Designing a minibinder against an EF-hand protein

The target is an EF-hand domain-containing protein from Selaginella moellendorffii.

Target sequence: MQGITDEQRSELREAFDMFDTDSSGTIDAKELRVAMKALGFETSAQEIRDMMASVDVDQSGTLDFEEFVEMMTKKMGEREAKQELVRVFAILDEQGRGMLSFRDLRRLAVELELPFSDKEVEDMIRVADSDGDGEVTEADFVRIMSAAASKSV

Starting binder: PPSFSSAILDPFFSAVSAAFSAAASSSSGDSEPSFSLFFWLELALEILERLLEEESDDDDEEVEEFLEQLRRLRRRFRRAWRELAEDQ

Computed backbone of the complex, before any changes:
């Protein structure tokens, strides 16, 4: 099973029940927004509506526990992916400076046997470098990789 | 369960395939952000592959099959990318 563990499911049950104050077996968009914030997710009202639409096939306007689990499983996976990108950057950032220079990327390409030319490495920096100082920060790396992982643009 | 096998690799496969298909369709050889993004993805995938190999001691057949799929995708990606670079 590549979803969630029984322990994680139990934690989600406790959160669901905390916000299902009338014990109806369902929660609405306002309760979901509060529950997600309590679980450490920042979500807008629009994101909540989009998320509910993705799992609420009968369009009841509320989520039962199974729909809540499905939605939270996806959201937790996105958080884990971001955390893994941070780990990858830490490995790339061998000097621990919090940023990657042209020389760092050139060295990494040689060490990893990736056939990048100097022009291609310069272009990599140009695309990722938001402040134009010639170096790529962890935030820059996470931003460009997150866009690639979630969309094909 | 592998900490980043399903949470990160499936989105990477989709993003790499879609962005590579878009670059191949253009075939103009532009140094647009899409090509630079391919290089960042290749770098990240190499690191992820090495991390999975270090954590896997051949105890888990599912991890080995996943690594094999990753290696095949990366070979296809590099071959197609090299062809685009030569056709400029």
């Amino acid at each position: 099973m590549q979803g969630i563990t029984d322990e994680q499911r139990s934690e989600l049950r406790e959160a669901f029940d905390m916000f299902d104050t009338d014990s109806s077996g369902t929660i609405d968009a306002k309760e979901l927004r509060v529950a997600m914030k309590a679980l450490g997710f920042e979500t807008s009202a629009q994101e909540i509506r989009d998320m509910m639409a993705s799992v609420d096939v009968d369009q009841s306007g509320t989520l039962d526990f199974e729909e809540f689990v499905e939605m939270m499983t996806k959201k937790m996976g996105e958080r884990e992916a971001k955390q893994e990108l941070v780990r990858v950057f830490a490995i790339l950032d061998e000097q621990g400076r919090g940023m990657l220079s042209f020389r760092d990327l050139r060295r990494l390409a040689v060490e990893l046997e990736l056939p990048f030319s100097d022009k291609e490495v310069e272009d990599m920096i140009r695309v990722a470098d938001s402040d134009g100082d010639g170096e790529v920060t962890e935030a820059d790396f996470v931003r460009i990789m997150s866009a690639a992982a979630s969309k094909s643009v | 369960p592998p900490s980043f096998s399903s949470a990160i690799l499936d989105p990477f496969f989709s993003a790499v395939s879609a962005a590579f298909s878009a670059a191949a369709s253009s075939s103009s050889g532009d140094s647009e952000p899409s090509f630079s993004l391919f290089f960042w993805l290749e770098l990240a995938l190499e690191i992820l592959e090495r991390l999975l190999e270090e954590e896997s001691d051949d105890d888990d057949e599912e991890v080995e099959e996943f690594l094999e799929q990753l290696r095949r995708l990366r070979r296809r990606f590099r071959r197609a990318w090299r062809e685009l670079a030569e056709d400029q």

All structures and outcomes here are computed predictions, with no experimental check behind them.

The first design swaps four binder residues: Ser3Pro, Phe4Trp, Leu37Met and Ile47Phe. Ser3 and Phe4, in the opening loop, lie by the target's Glu84 and Arg87. In helix 2, Leu37 meets target Ala148, and Ile47 meets Val88, Ile91, Leu92 and Leu112. Predicted binding is reduced, so the starting binder remains the current lead. The variant cannot be placed reliably; the larger rings may crowd the interface, but no swap is isolated.

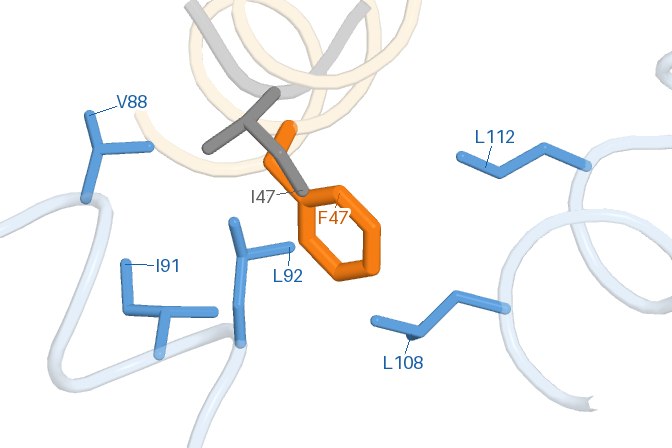
Ile47Phe near target Val88, Ile91, Leu92 and Leu112, with the old side chain gray, the new one orange and target residues blue. In every panel, a dashed line is a polar contact in that particular model; a bond that most other predictions lack is treated as absent in the text.

Leu43Val changes a helix 2 residue that rests on the target's Leu92 and Leu114. The design ranks worse and is dropped. Its placement is uncertain, but valine is shorter and less suited to helices, so it may fail to fill this hydrophobic site.

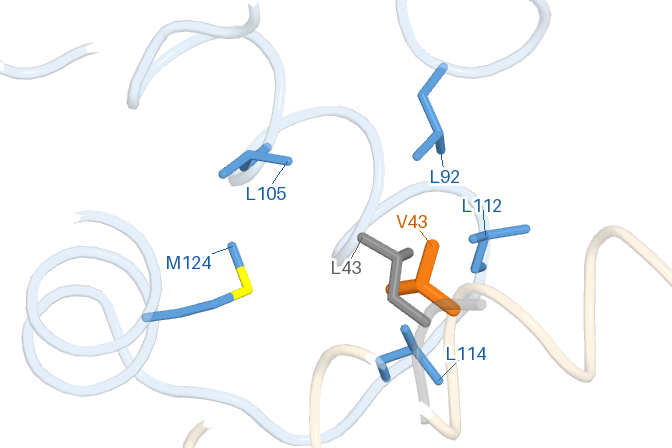
Leu43Val among target Leu92, Leu105, Leu112, Leu114 and Met124.

Further along helix 2, Leu51Pro replaces a leucine lying against target Ile91. This is expected to be a weaker binder and is set aside. No dependable complex emerges, plausibly because proline lacks the backbone NH needed for helical hydrogen bonding.

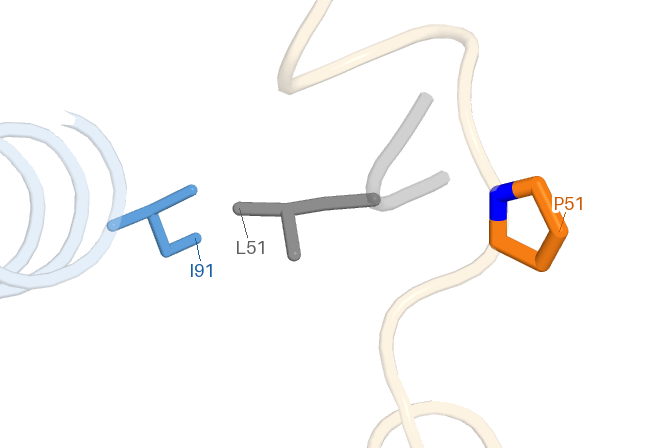
Leu51Pro, overlaid on the earlier design's pose, beside target Ile91.

Next come Ala7Arg and Pro11Ile in helix 1, with Phe39Leu in helix 2. Ala7 has no steady partner, Pro11 grazes target Ala149, and Phe39 covers Phe116, Glu120 and Met124. Predicted binding is improved, making this the current lead. Arg7 reaches target Glu80 and Ala81, Ile11 meets Ala81 and Leu85, and Leu39 keeps the old partners. Binder Ser5 also gains a hydrogen bond to Glu84. A better seated helix 1 is a likely explanation, though the swaps share the credit.

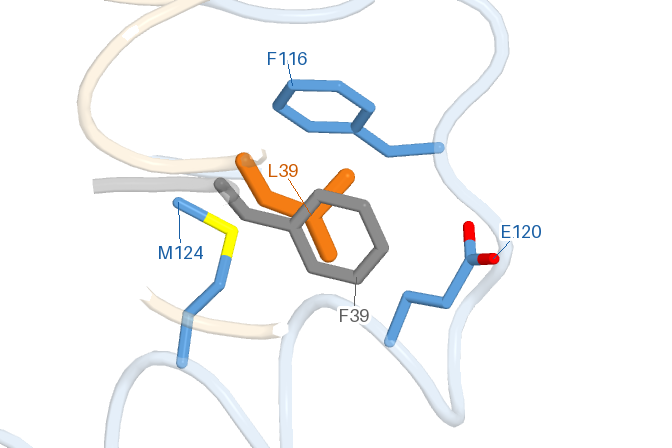
Phe39Leu against target Phe116, Glu120 and Met124.

Arg7Lys and Phe12Met alter helix 1, where Arg7 touches the target's Glu80 and Ala81 and Phe12 touches Met145. Predicted binding is essentially unchanged, and neither swap is kept. Lys7 shifts to target Gly77, while Met12 still meets Met145. Preserving charge at one position and hydrophobicity at the other seems sufficient.

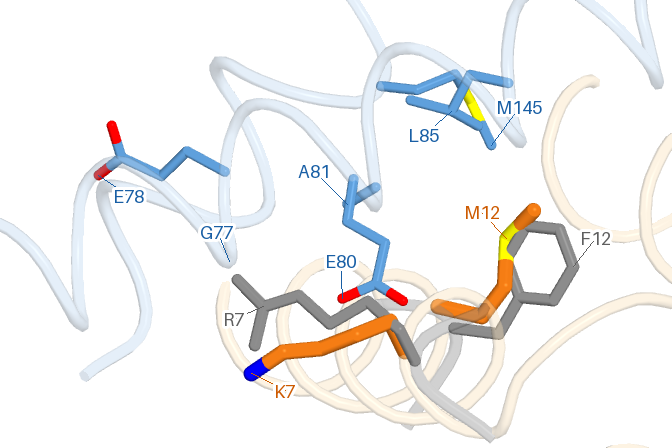
Arg7Lys and Phe12Met with target Gly77, Glu80, Ala81, Leu85 and Met145.

In helix 2, Leu37Val changes a neighbor of target Ala148, and Ile47Glu a neighbor of Ile91, Leu92 and Leu112. The design ranks about the same, so the current lead stays. Val37 only brushes Ala148. Glu47 still lies against Ile91 and Leu92, but approaches the like-charged target Glu94, which now forms a salt bridge with binder Arg50. That bridge and glutamate's methylene groups may offset the cost of the charge.

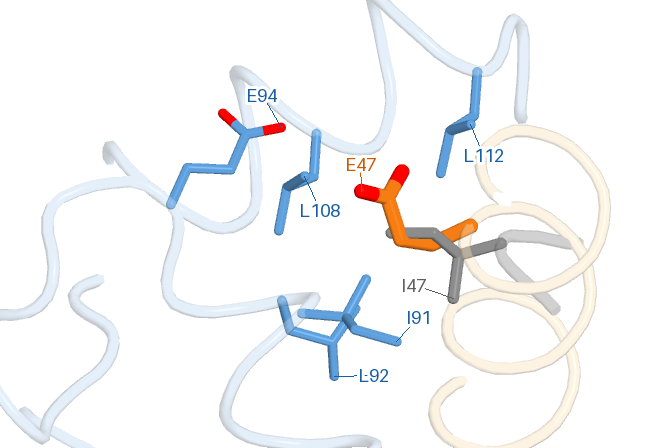
Ile47Glu near target Ile91, Leu92, Glu94 and Leu112.

Phe35His replaces a helix 2 ring that leans on target Glu120. The swap is expected to enhance affinity and is carried forward. His35 hydrogen bonds to Glu120, which probably explains the gain: histidine offers the carboxylate a polar partner, whereas phenylalanine cannot.

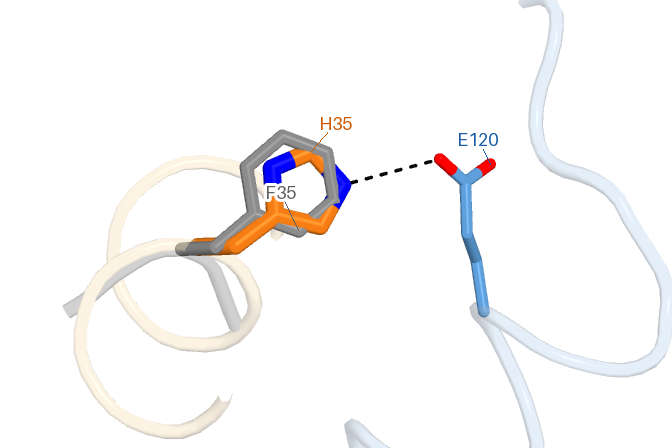
Phe35His beside target Glu120.

Phe12Leu, in helix 1, is paired with Phe66Leu, in helix 3. Phe12 contacts target Met145, while Phe66 has no lasting target contact. The pair ranks better and joins the current lead. Leu12 only skims Met145, Leu66 stays off the interface, and binder Ile8 gains target Leu85. A smaller residue 12 might let helix 1 settle, but the contacts give no clear explanation.

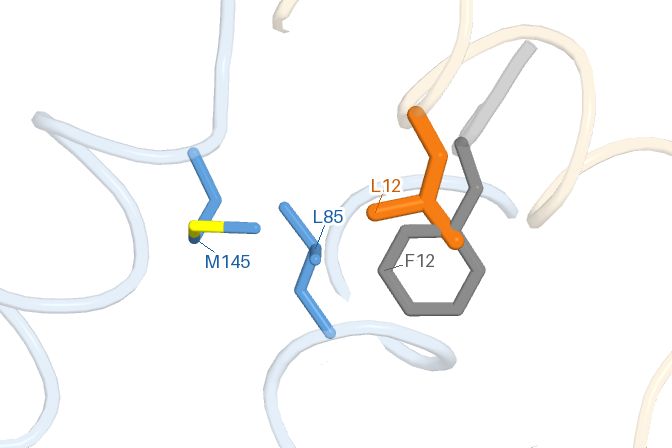
Phe12Leu near target Leu85 and Met145.

The following design combines Ile8Ser in helix 1 with His35Tyr, Ser36Gly and Leu43Phe in helix 2. On the target, Ile8 touches Glu84 and Leu85, His35 bonds to Glu120, Ser36 meets Met124 and Val127, and Leu43 meets Leu92 and Leu114. Predicted binding is reduced, and all four are discarded. Tyr35 keeps the hydrogen bond, Gly36 makes little contact, and Phe43 reaches additional hydrophobic residues. Ser8 bonds to Glu84 but loses Leu85, while binder Phe4 and Ser5 lose Glu84. Loosening this end of the binder may outweigh the added packing.

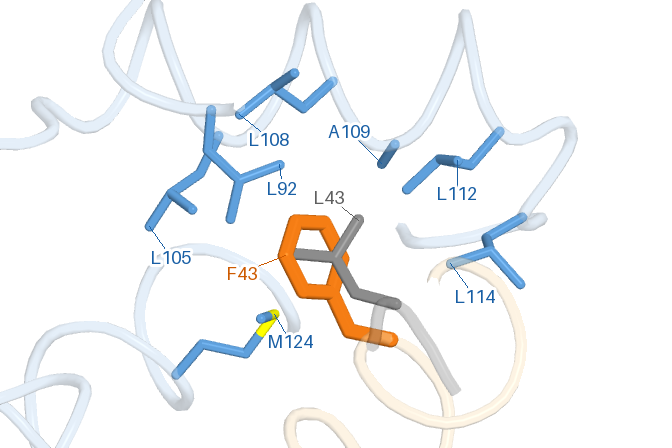
Leu43Phe among target Leu92, Leu108, Leu112, Leu114 and Met124.

Arg7Lys, Ser14Met and Ala15Thr in helix 1 now accompany Leu39Val in helix 2. Arg7 forms a salt bridge with target Glu80, Ser14 grazes Ala147, Ala15 touches Met145, and Leu39 covers Phe116, Glu120 and Met124. The result is expected to be a stronger binder and becomes the current lead. Lys7 lies along target Gly77, Glu80 and Ala81, Met14 brushes Ala148, and Val39 retains Phe116 and Met124. Thr15 keeps its contact with Met145 and adds a hydrogen bond to that residue's backbone, an appealing explanation that is not tested alone.

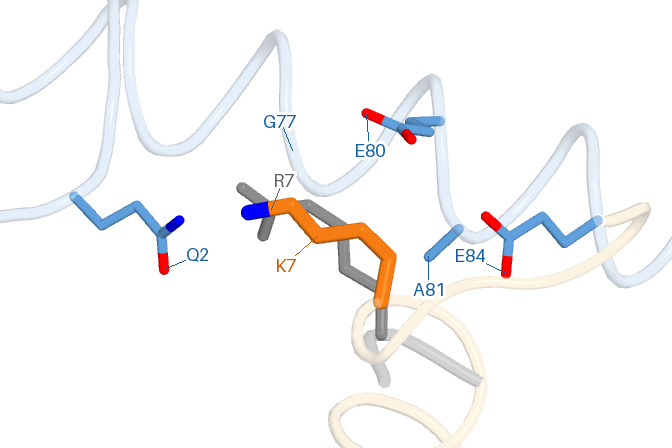
Arg7Lys near target Gly77, Glu80, Ala81 and Glu84.

Ser36Gly and Leu37Thr change adjacent helix 2 residues. Ser36 sits against target Asp123 and Val127, while Leu37 lightly contacts Ile144 and Met145. Predicted binding holds level, and the swaps are not adopted. Both new residues only skim the target, suggesting that these side chains matter little and that Ser36Gly was not the main problem earlier.

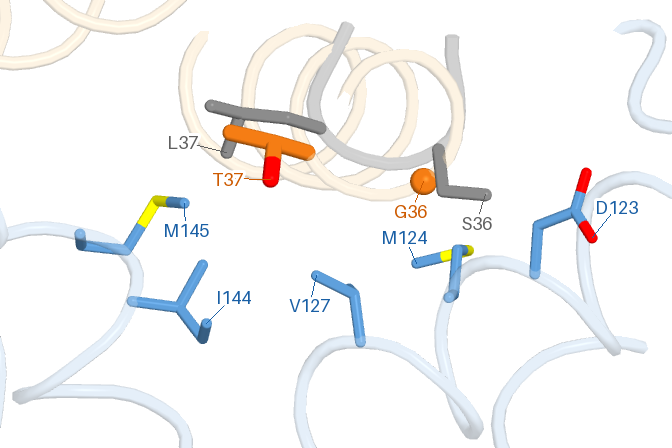
Ser36Gly and Leu37Thr with target Asp123, Met124, Val127, Ile144 and Met145.

Another design joins Ser3Lys in the opening loop to Val39Ile, Glu42Ile and Leu48Met in helix 2. Ser3 makes a backbone hydrogen bond with target Arg87, Val39 touches Phe116 and Met124, Glu42 touches Phe116, and Leu48 has no consistent partner. It ranks far worse and is abandoned. Ile39 adds target Glu120, Ile42 adds Leu114, and Met48 finds Val88. However, Lys3 loses the hydrogen bond and sits against the like-charged Arg87, and binder Phe4, Lys7 and Ile8 each lose an interaction. Disturbing the binder's N-terminal end may again be costly, though the cause is not isolated.

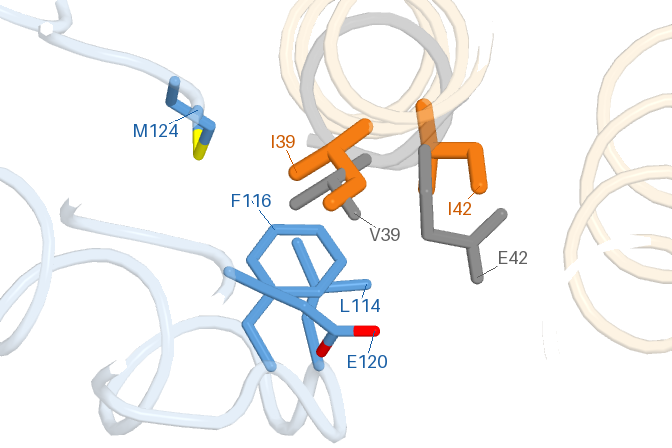
Val39Ile and Glu42Ile near target Leu114, Phe116, Glu120 and Met124.

Glu42Lys reverses the charge of the helix 2 residue resting on target Phe116. This is expected to reduce affinity, so glutamate stays. Lys42 still rests on Phe116, leaving the loss unexplained by the contacts.

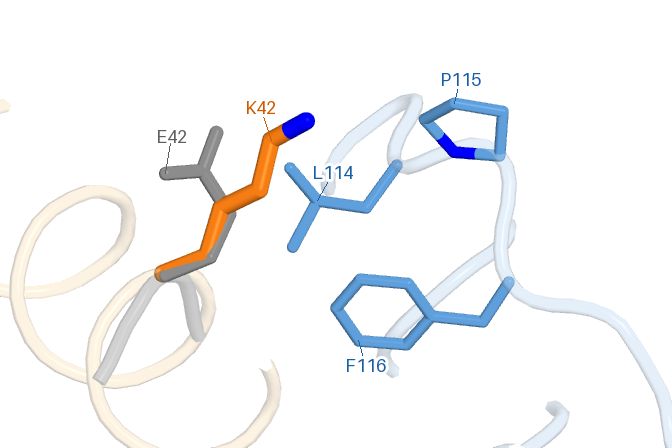
Glu42Lys beside target Leu114, Pro115 and Phe116.

Thr15Leu in helix 1 is tried with Trp40Arg, Leu41Met and Arg50Glu in helix 2. Thr15 and Leu41 contact target Met145, and Arg50 bonds to the backbone of Leu112. Trp40 fills a pocket formed by the target's Leu105, Met124, Ala128, Val136, Phe141, Ile144 and Met145, and bonds to the Met124 backbone. Predicted binding is sharply reduced, and the current lead stands. The model finds no convincing arrangement. Putting a charge into that hydrophobic pocket is the leading suspect, but positions 15 and 50 also give up their hydrogen bond donors.

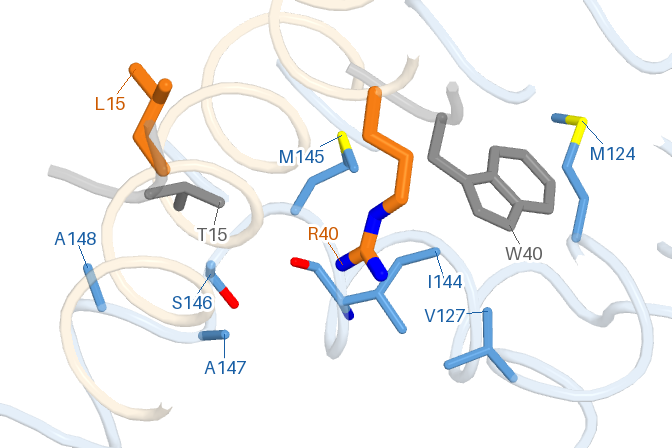
Trp40Arg and Thr15Leu, overlaid on the earlier design's pose, near target Met124, Val127, Ile144 and Met145.

Ser17Met changes a helix 1 residue with no stable target contact, while Ile47Ala shortens the helix 2 residue against target Ile91, Leu92 and Leu112. This design is expected to be a much weaker binder and is not kept. Met17 remains off the interface, and Ala47 scarcely reaches its former partners. Lost packing at 47 is the likelier cause, consistent with the longer glutamate being tolerated there.

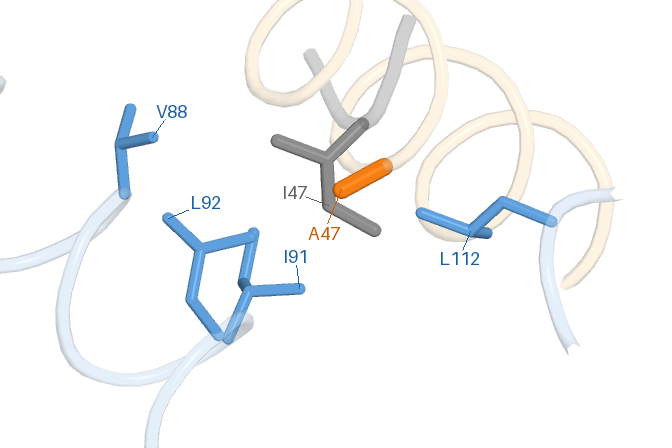
Ile47Ala near target Val88, Ile91, Leu92 and Leu112.

Ile8Leu and Met14Ile in helix 1 are combined with His35Tyr and Arg50Ala in helix 2. Ile8 contacts target Glu84 and Leu85, Met14 grazes Ala148, His35 bonds to Glu120, and Arg50 bonds to the Leu112 backbone. The design ranks much worse and is dropped. With no trustworthy complex to inspect, the cause is open, although alanine cannot replace arginine's side-chain hydrogen bond.

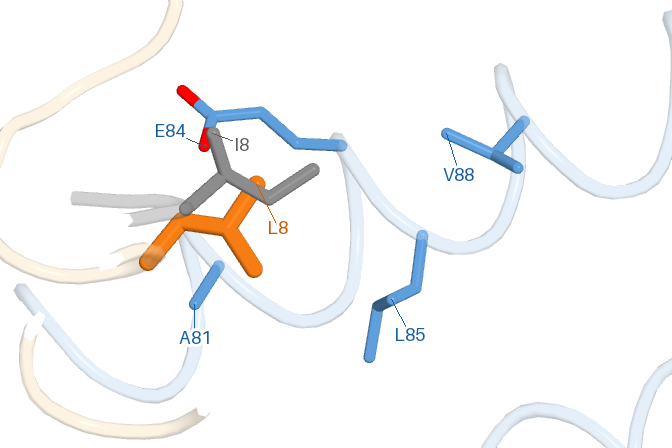
Ile8Leu near target Ala81, Glu84, Leu85 and Val88.

The best design overall is the one that introduced Thr15, and it ranks far better than the start, with a confidently predicted interface. It carries Ala7Lys, Pro11Ile, Phe12Leu, Ser14Met, Ala15Thr, Phe35His, Phe39Val and Phe66Leu.

Final binder: PPSFSSKILDILFMTVSAAFSAAASSSSGDSEPSHSLFVWLELALEILERLLEEESDDDDEEVEELLEQLRRLRRRFRRAWRELAEDQ

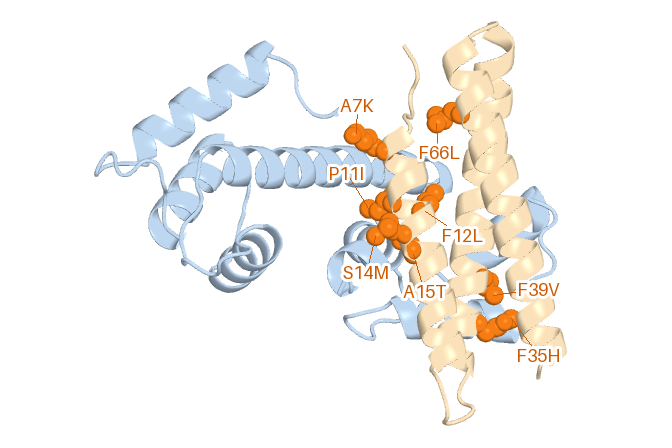
The final complex, with the target pale blue, the binder pale orange and side chains that differ from the start as orange spheres.

For this target, the predictions favor a binder whose helix 2 places Trp40 in the hydrophobic pocket around target Met124 and Phe141. Leu43, Ile47 and Leu51 cover the neighboring surface of target Ile91, Leu92, Leu112 and Leu114, and a modest hydrophobic side chain at 39 suffices against Phe116. In helix 1, Ile8 and Ile11 cover target Leu85, while the opening loop holds Glu84 and Arg87. Around this core, the favored design supplies hydrogen bond donors: His35 for target Glu120, Thr15 for the Met145 backbone and Arg50 for the Leu112 backbone. Binder positions 36 and 37 appear tolerant.

The predictions argue against valine at 43, lysine at 42 and proline at 51. Less certainly, because the swaps came in groups, they discourage a charge at 40, alanine at 47, losing Arg50, and gaining hydrophobic contacts at the expense of those made by the binder's N-terminal end.